The target was an archaeal HTH hxlR-type domain-containing protein.

Target sequence: MRCPLCEIMNVISKKWALLIINAIGNTNSIRFGELKRVLIGINSKVLSDRLKDIEAVGIIRRKSFDEIPPHVEYSLTGNGKSFRKAMIPLMDWFYSHHKQNSKTPCDTAYQIEKWD

Starting minibinder: NPPPTKEEIEEAKEETKELAKEFLKENPGLRGSPFGKIFAVLMAMVMHPPPIDLSDEQWDELVEEIVEELSEELQ

Predicted starting complex, target first:
Amino acid sequence: MRCPLCEIMNVISKKWALLIINAIGNTNSIRFGELKRVLIGINSKVLSDRLKDIEAVGIIRRKSFDEIPPHVEYSLTGNGKSFRKAMIPLMDWFYSHHKQNSKTPCDTAYQIEKWD
Amino acid sequence: NPPPTKEEIEEAKEETKELAKEFLKENPGLRGSPFGKIFAVLMAMVMHPPPIDLSDEQWDELVEEIVEELSEELQ
């Protein structure tokens, strides 16, 4: 049996993981393709692997829709929403102290929703 | 694309470390926590990603190295 905190820290320490969580939290739910679009530079295999890991630690949920063709959407769990809320002030600090970095990350992936 | 050079990785490390260190100095309650240091480094890399293409293994190693160096430098 693994330590739950160690499992969560291992998942969120991977490249893209925090950006994925934040990007999902900017919407009620989001499809894989749209998520890949806002996370500029991620390839599909990495995105899929990260989503599986993030789901496994209970931060996001995956929902399959019965339609043709079938599709999958992702959203935050209650724990995921709490985690993202705790991240926001830290993200704000780093964003506001970003003065000389002219190579811009995708603004959509860094945006913070105003719904507290 | 070609893998990043050791110089590019070291440059990315120093830039990330300085940003994380600045954050920890402004948030002293996090300096004393091992999770606070890890979180500062992760946030620095997420919000200001290095302009190099790091593999998952290189990413993990970089985070660990920066956290270790911060622990020594912020004693």

Every structure, and every gain or loss of affinity described here, was computed rather than measured.

## Trial 1

The binder first received p.Leu19Ala+p.Phe23Met+p.Leu54Ala, altering two helix 1 residues and a loop residue. Their original contacts were unknown, since the starting design could not be placed reliably on the target. The mutations were expected to reduce affinity. Placement remained uncertain, leaving no structural explanation, and the starting design stayed the current lead.

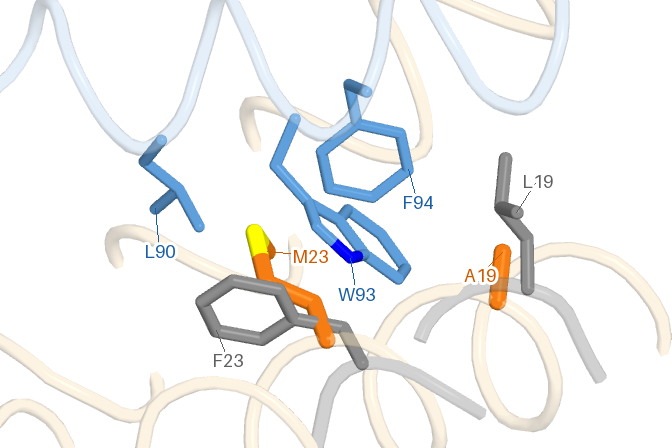
Binder p.Phe23Met+p.Leu19Ala, with old side chains in gray, new ones in orange, and target Leu90, Trp93 and Phe94 in blue. Here and below, any dashes link polar atoms that lie close in one sampled model; the description keeps to bonds found in a majority of the models.

## Trial 2

In helix 3, p.Ile38Leu+p.Leu42Arg+p.Met47Leu replaced hydrophobic residues whose partners were likewise unknown. This set was also expected to reduce affinity and was dropped, with no dependable binding mode to show why.

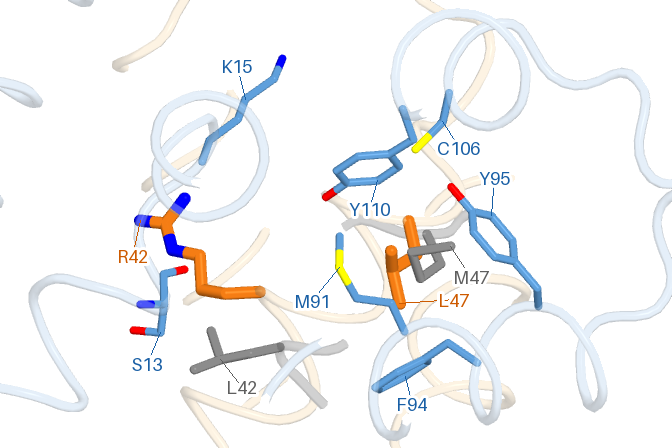
Binder p.Met47Leu+p.Leu42Arg with target Ser13, Lys15, Met91, Phe94 and Tyr95.

## Trial 3

Still on the unplaced starting design, p.Phe39Met+p.His48Asn+p.Leu70Ile changed helix 3, the following loop and helix 4. The combination was expected to enhance affinity and became the current lead.

A defined complex emerged, with binder Met39 against target Met9 and Leu90, and binder Asn48 against target His98. Ile70 of the binder made no lasting contact. Flexible methionine may have fitted the hydrophobic surface better than a rigid ring, although its contribution was not isolated.

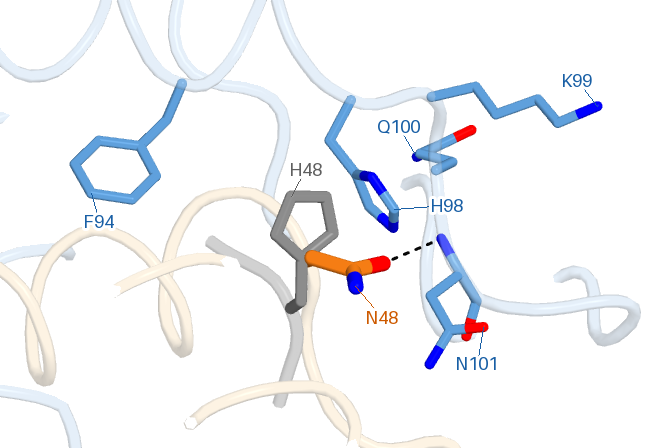
Binder p.His48Asn with target Phe94, His98 and Lys99.

## Trial 4

Next came p.Leu30Tyr+p.Arg31Ala+p.Ile38Lys. The first two positions, in helix 2, had no steady partners, while Ile38 in helix 3 touched target Met9. These mutations were expected to enhance affinity greatly and were carried forward.

Binder Tyr30 now reached target Leu90, and binder Lys38 lay along target Met9 and Ser13. The larger ring plausibly extended the hydrophobic interface, while lysine offered both a nonpolar stem for packing and a tip suited to water.

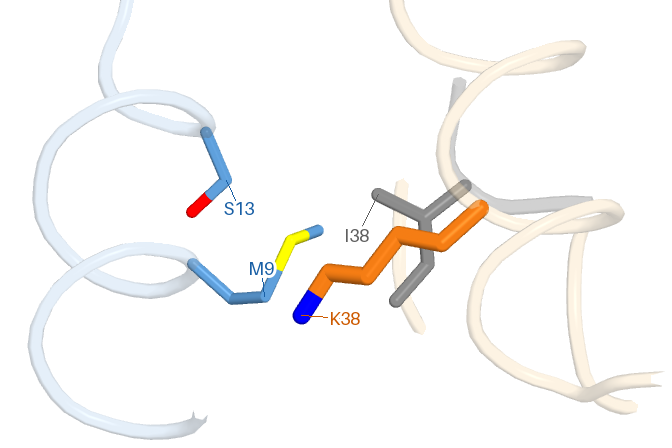
Binder p.Ile38Lys with target Met9 and Ser13.

## Trial 5

Helix 3 received p.Lys38Gln+p.Leu42His+p.Met47Phe. Its Lys38 had touched target Met9 and Ser13, its Leu42 target Ser13, and its Met47 a target cluster of Met91, Phe94, Tyr95 and Tyr110. Affinity was expected to fall sharply, so the current lead stood.

Binder His42 hydrogen-bonded to the backbone of target Ile12 and Ser13, but binder Gln38 disengaged. Binder Phe47 lost target Met91 while gaining His98 and Cys106. Contacts from binder Val46, Asn48 and Leu54 also disappeared, suggesting that the new rings had shifted the interface at a cost the hydrogen bonds could not repay.

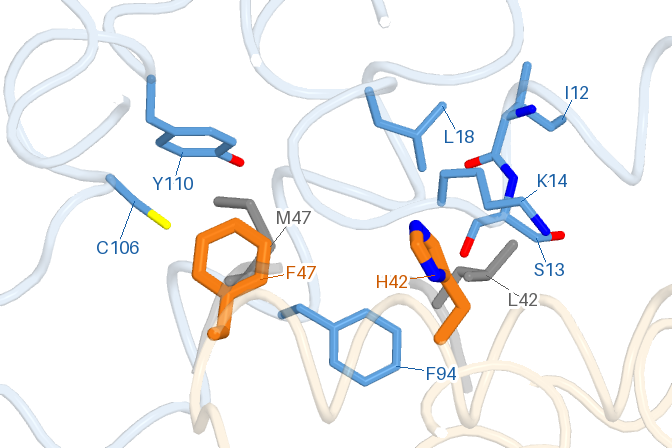
Binder p.Met47Phe+p.Leu42His with target Ile12, Ser13, Phe94 and Tyr110.

## Trial 6

With p.Glu22Ser+p.Phe23Ser+p.Leu42Gln, three interface positions took neutral polar side chains. Binder Glu22 had rested on target Trp93, binder Phe23 on target Leu90, Trp93 and Phe94, and binder Leu42 on target Ser13. The set was expected to reduce affinity greatly and was discarded. No reliable complex remained, perhaps because serine could not cover the aromatic patch as phenylalanine had.

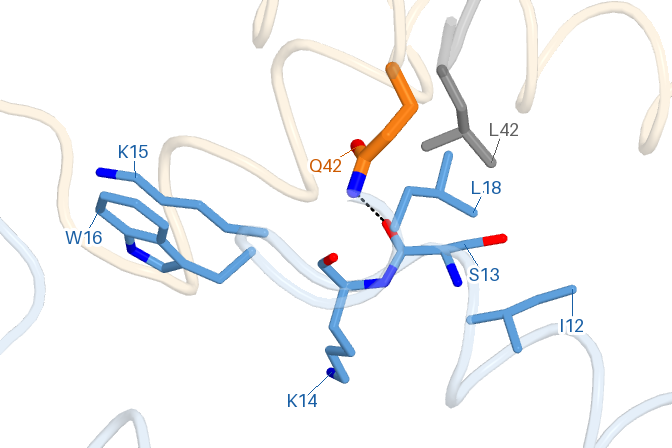
Binder p.Leu42Gln with target Ile12, Ser13, Lys14 and Leu18.

## Trial 7

The mutations p.Tyr30His+p.Met39Arg+p.Asp53Leu replaced two partners of target Leu90, the second also touching Met9, and a loop aspartate that grazed target Lys15. A large predicted reduction in affinity ruled them out. The binder's position became uncertain, and arginine's charge may have been poorly tolerated between hydrophobic side chains.

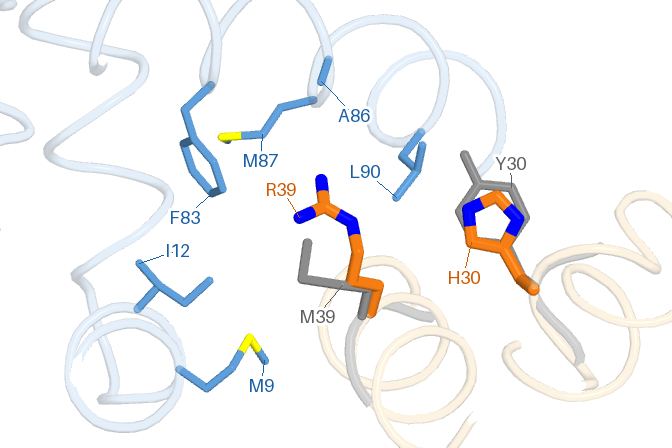
Binder p.Met39Arg+p.Tyr30His overlaid on the current lead's pose, with target Met9, Phe83 and Leu90.

## Trial 8

This trial combined p.Ala44Met+p.Asn48Arg+p.Trp59Phe. Binder Ala44 and Asn48 had met target Phe94 and His98, respectively. In helix 4, binder Trp59 had lain against target Lys14 and Lys15 and hydrogen-bonded to the Ser13 backbone. The variant was expected to reduce affinity markedly and was not kept. It could not be placed reliably. Phenylalanine lacks tryptophan's ring NH, so a lost hydrogen bond was one possible cause.

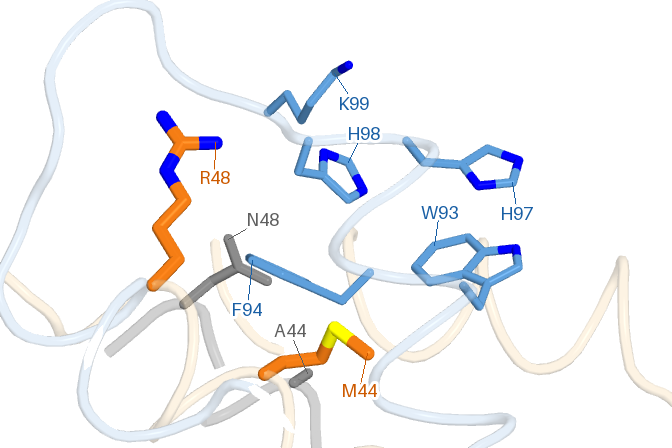
Binder p.Asn48Arg+p.Ala44Met with target Phe94, His97 and His98.

## Trial 9

In p.Ala40Val+p.Met47Val+p.Trp59Gln, the alanine had only brushed target Phe94, the methionine had sat in the target's Met91 cluster, and the tryptophan had engaged target Ser13 through Lys15. Expected affinity dropped steeply, and the current lead was retained. No clear binding mode survived, possibly because valine lacked methionine's reach and glutamine lacked tryptophan's broad face.

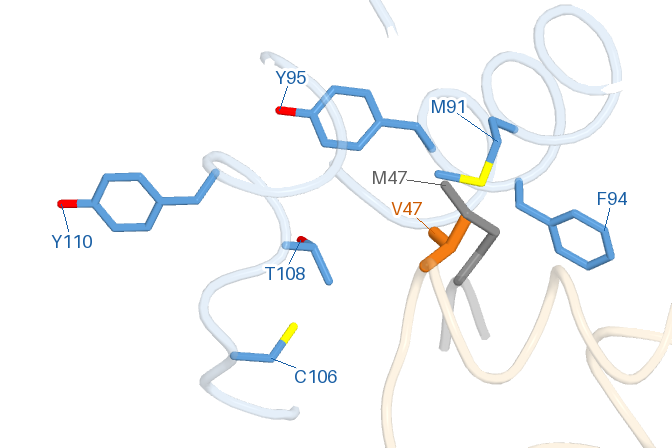
Binder p.Met47Val with target Met91, Phe94, Tyr95 and Tyr110.

## Trial 10

All three sites stayed hydrophobic in p.Leu19Met+p.Met47Leu+p.Trp59Phe. Binder Leu19 had contacted target Trp93, Phe94 and His97, while binder Met47 and Trp59 held the contacts just described. The set was expected to reduce affinity severely and was rejected. The complex became uncertain, suggesting that shape and hydrogen bonding mattered beyond hydrophobicity alone.

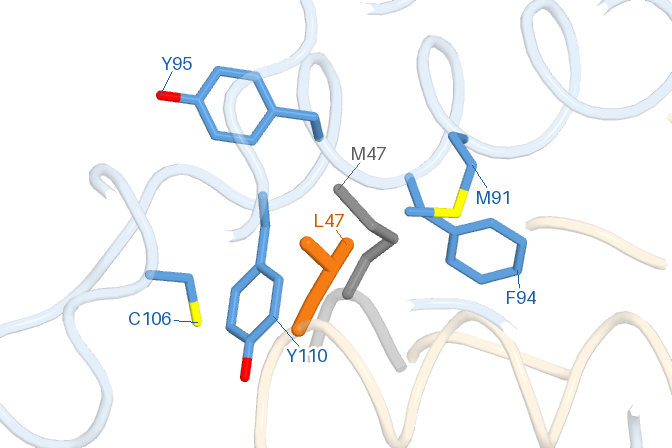
Binder p.Met47Leu with target Met91, Phe94, Tyr95 and Tyr110.

## Trial 11

Of the binder residues changed by p.Phe35Asn+p.Lys37Ile+p.Glu61Lys, only Phe35 in helix 3 had steadily touched the target, at Leu5 and Met9. The mutations were expected to enhance affinity, making this variant the current lead.

Binder Asn35 kept only the Met9 contact, and the other two new residues found no partner. Farther away, binder Asn48 and the backbone of binder Met47 gained hydrogen bonds to target His98. A small adjustment in how the binder sat may have outweighed the lost packing.

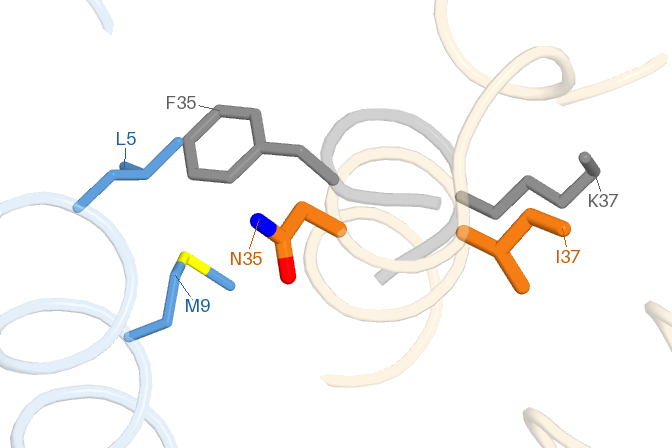
Binder p.Phe35Asn+p.Lys37Ile with target Leu5 and Met9.

## Trial 12

The binder then took p.Phe23Ile+p.Lys38Arg+p.Leu42Phe. The old residues had touched the target's Leu90, Trp93 and Phe94 patch, its Met9 and its Ser13, respectively. The changes were expected to reduce affinity greatly and were abandoned. Without a trustworthy complex, lost aromatic packing at binder position 23 and crowding at 42 were only possible explanations.

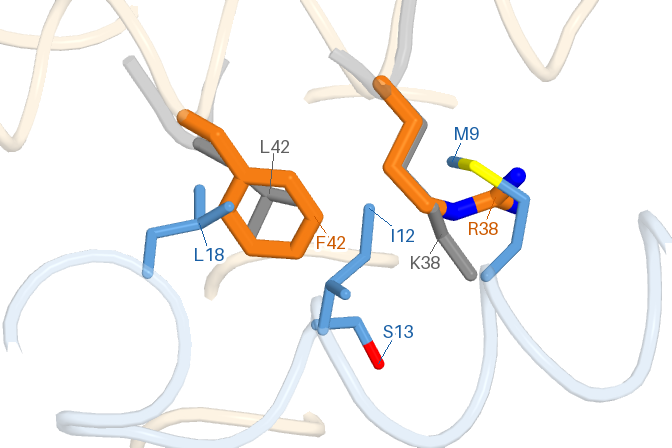
Binder p.Leu42Phe+p.Lys38Arg overlaid on the current lead's pose, with target Met9, Ile12, Ser13 and Leu18.

## Trial 13

Before p.Met43Tyr+p.Asp56Leu+p.Asp60Tyr, binder Met43 had nestled among target Leu90, Met91 and Phe94, and the helix 4 aspartates had formed salt bridges with target Arg50 and Lys14, respectively. Predicted affinity fell far below that of the current lead, which was kept. The variant had no convincing placement. Neutral residues could not preserve either salt bridge, and tyrosine may have been too bulky for methionine's space.

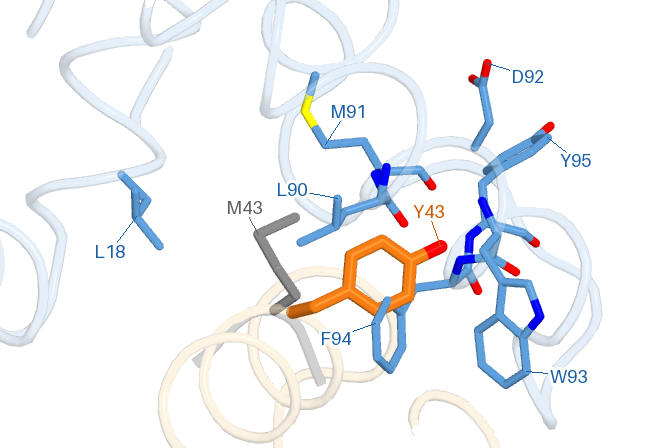
Binder p.Met43Tyr overlaid on the current lead's pose, with target Leu90, Met91 and Phe94.

## Trial 14

The set p.Asn35Val+p.Ala44Phe+p.Trp59Asp altered partners of target Met9, Phe94 and the Ser13 to Lys15 stretch, in that order. It was expected to reduce affinity sharply and went no further. The binding mode was unresolved. Phenylalanine may have crowded target Phe94, and aspartate, although complementary in charge to the target lysines, probably could not replace tryptophan's packing.

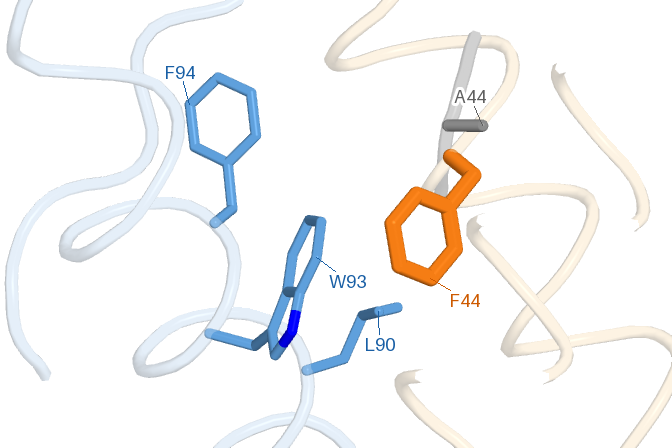
Binder p.Ala44Phe with target Leu90, Trp93 and Phe94.

## Trial 15

Every residue replaced in p.Phe23Met+p.Met43Glu+p.Ala44Trp had leaned on target Phe94. A large loss of affinity was expected, leaving the current lead unchanged. No dependable arrangement emerged. Burying a carboxylate at binder position 43, or forcing an indole into alanine's space, could each have disrupted this nonpolar patch.

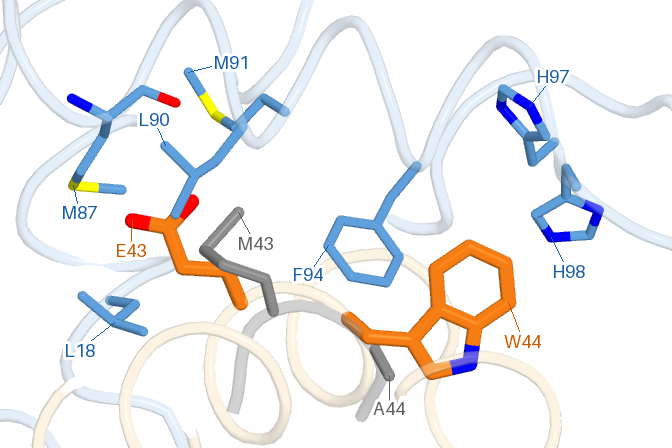
Binder p.Met43Glu+p.Ala44Trp overlaid on the current lead's pose, with target Leu90, Met91, Phe94 and His98.

## Trial 16

Across binder helices 1 to 3, p.Glu18Ala+p.Gly29Glu+p.Met45Leu changed residues without persistent target contacts. Together they were expected to enhance affinity, and they were adopted.

The new residues made no steady contacts either, and target His98 lost its hydrogen bond to the binder's Met47 backbone and its packing with binder Asn48. The contacts therefore did not explain the gain. Steadier helices were one possibility, since alanine and glutamate both suit helices, whereas glycine tends to loosen them.

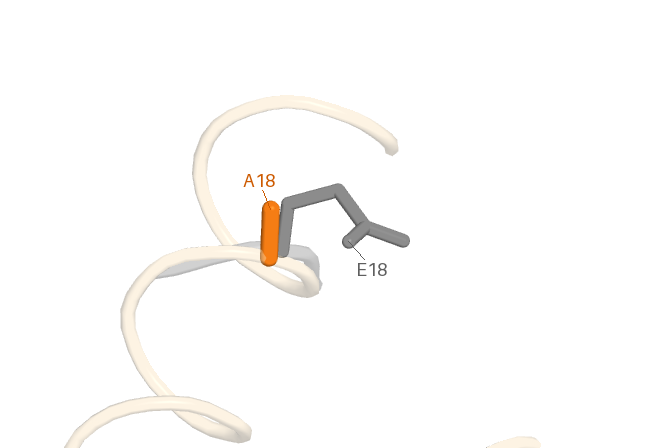
Binder p.Glu18Ala, with no target residue near enough to draw.

## Trial 17

In p.Phe23Trp+p.Ala44Trp+p.Trp59Asp, two partners of target Phe94 were enlarged and the tryptophan beside target Lys14 and Lys15 was replaced. The combination was expected to reduce affinity greatly and was set aside. The binder could no longer be positioned with confidence, plausibly through crowding at one patch and lost packing at the other.

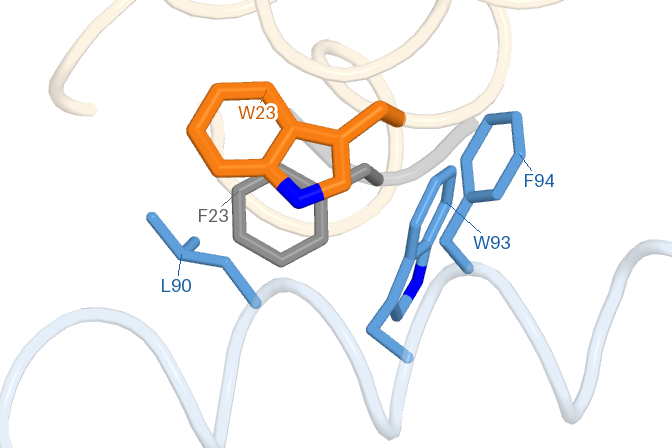
Binder p.Phe23Trp with target Leu90, Trp93 and Phe94.

## The resulting design

The best design came from trial 16 and accumulated the mutations of trials 3, 4, 11 and 16. Together they were expected to enhance affinity greatly over the start.

Final sequence: NPPPTKEEIEEAKEETKALAKEFLKENPEYAGSPNGIKMAVLMALVMNPPPIDLSDEQWDKLVEEIVEEISEELQ

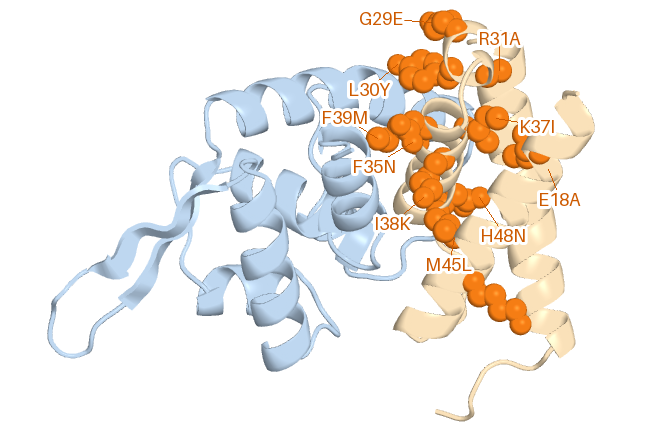
The final complex, with the target in pale blue, the binder in pale orange and side chains differing from the start as orange spheres.

The predictions favored hydrophobic coverage of target Leu90, Met91, Trp93 and Phe94. The binder supplied it through Leu19, aromatic Phe23 and Tyr30, flexible methionines at 39, 43 and 47, and a small Ala44. Alongside, binder Glu22 and Glu26 hydrogen-bonded to target His98 and Trp93, respectively.

Elsewhere, the models favored polar Asn35 and Lys38 on the binder against target Met9, binder Leu42 against target Ser13, and binder Val46 against target Leu18 and Leu19. Binder Trp59 combined packing with a hydrogen bond, and the binder's Leu54 backbone bonded to target Lys15. Binder aspartates 53, 56 and 60 paired with target Lys15, Arg50 and Lys14, respectively.

Because mutations always came in groups, no single substitution was proven responsible. The predictions nevertheless disfavored sets that put charge at binder position 39 or 43, enlarged Ala44, removed the helix 4 salt bridges, or replaced binder Phe23, Leu42, Met47 or Trp59.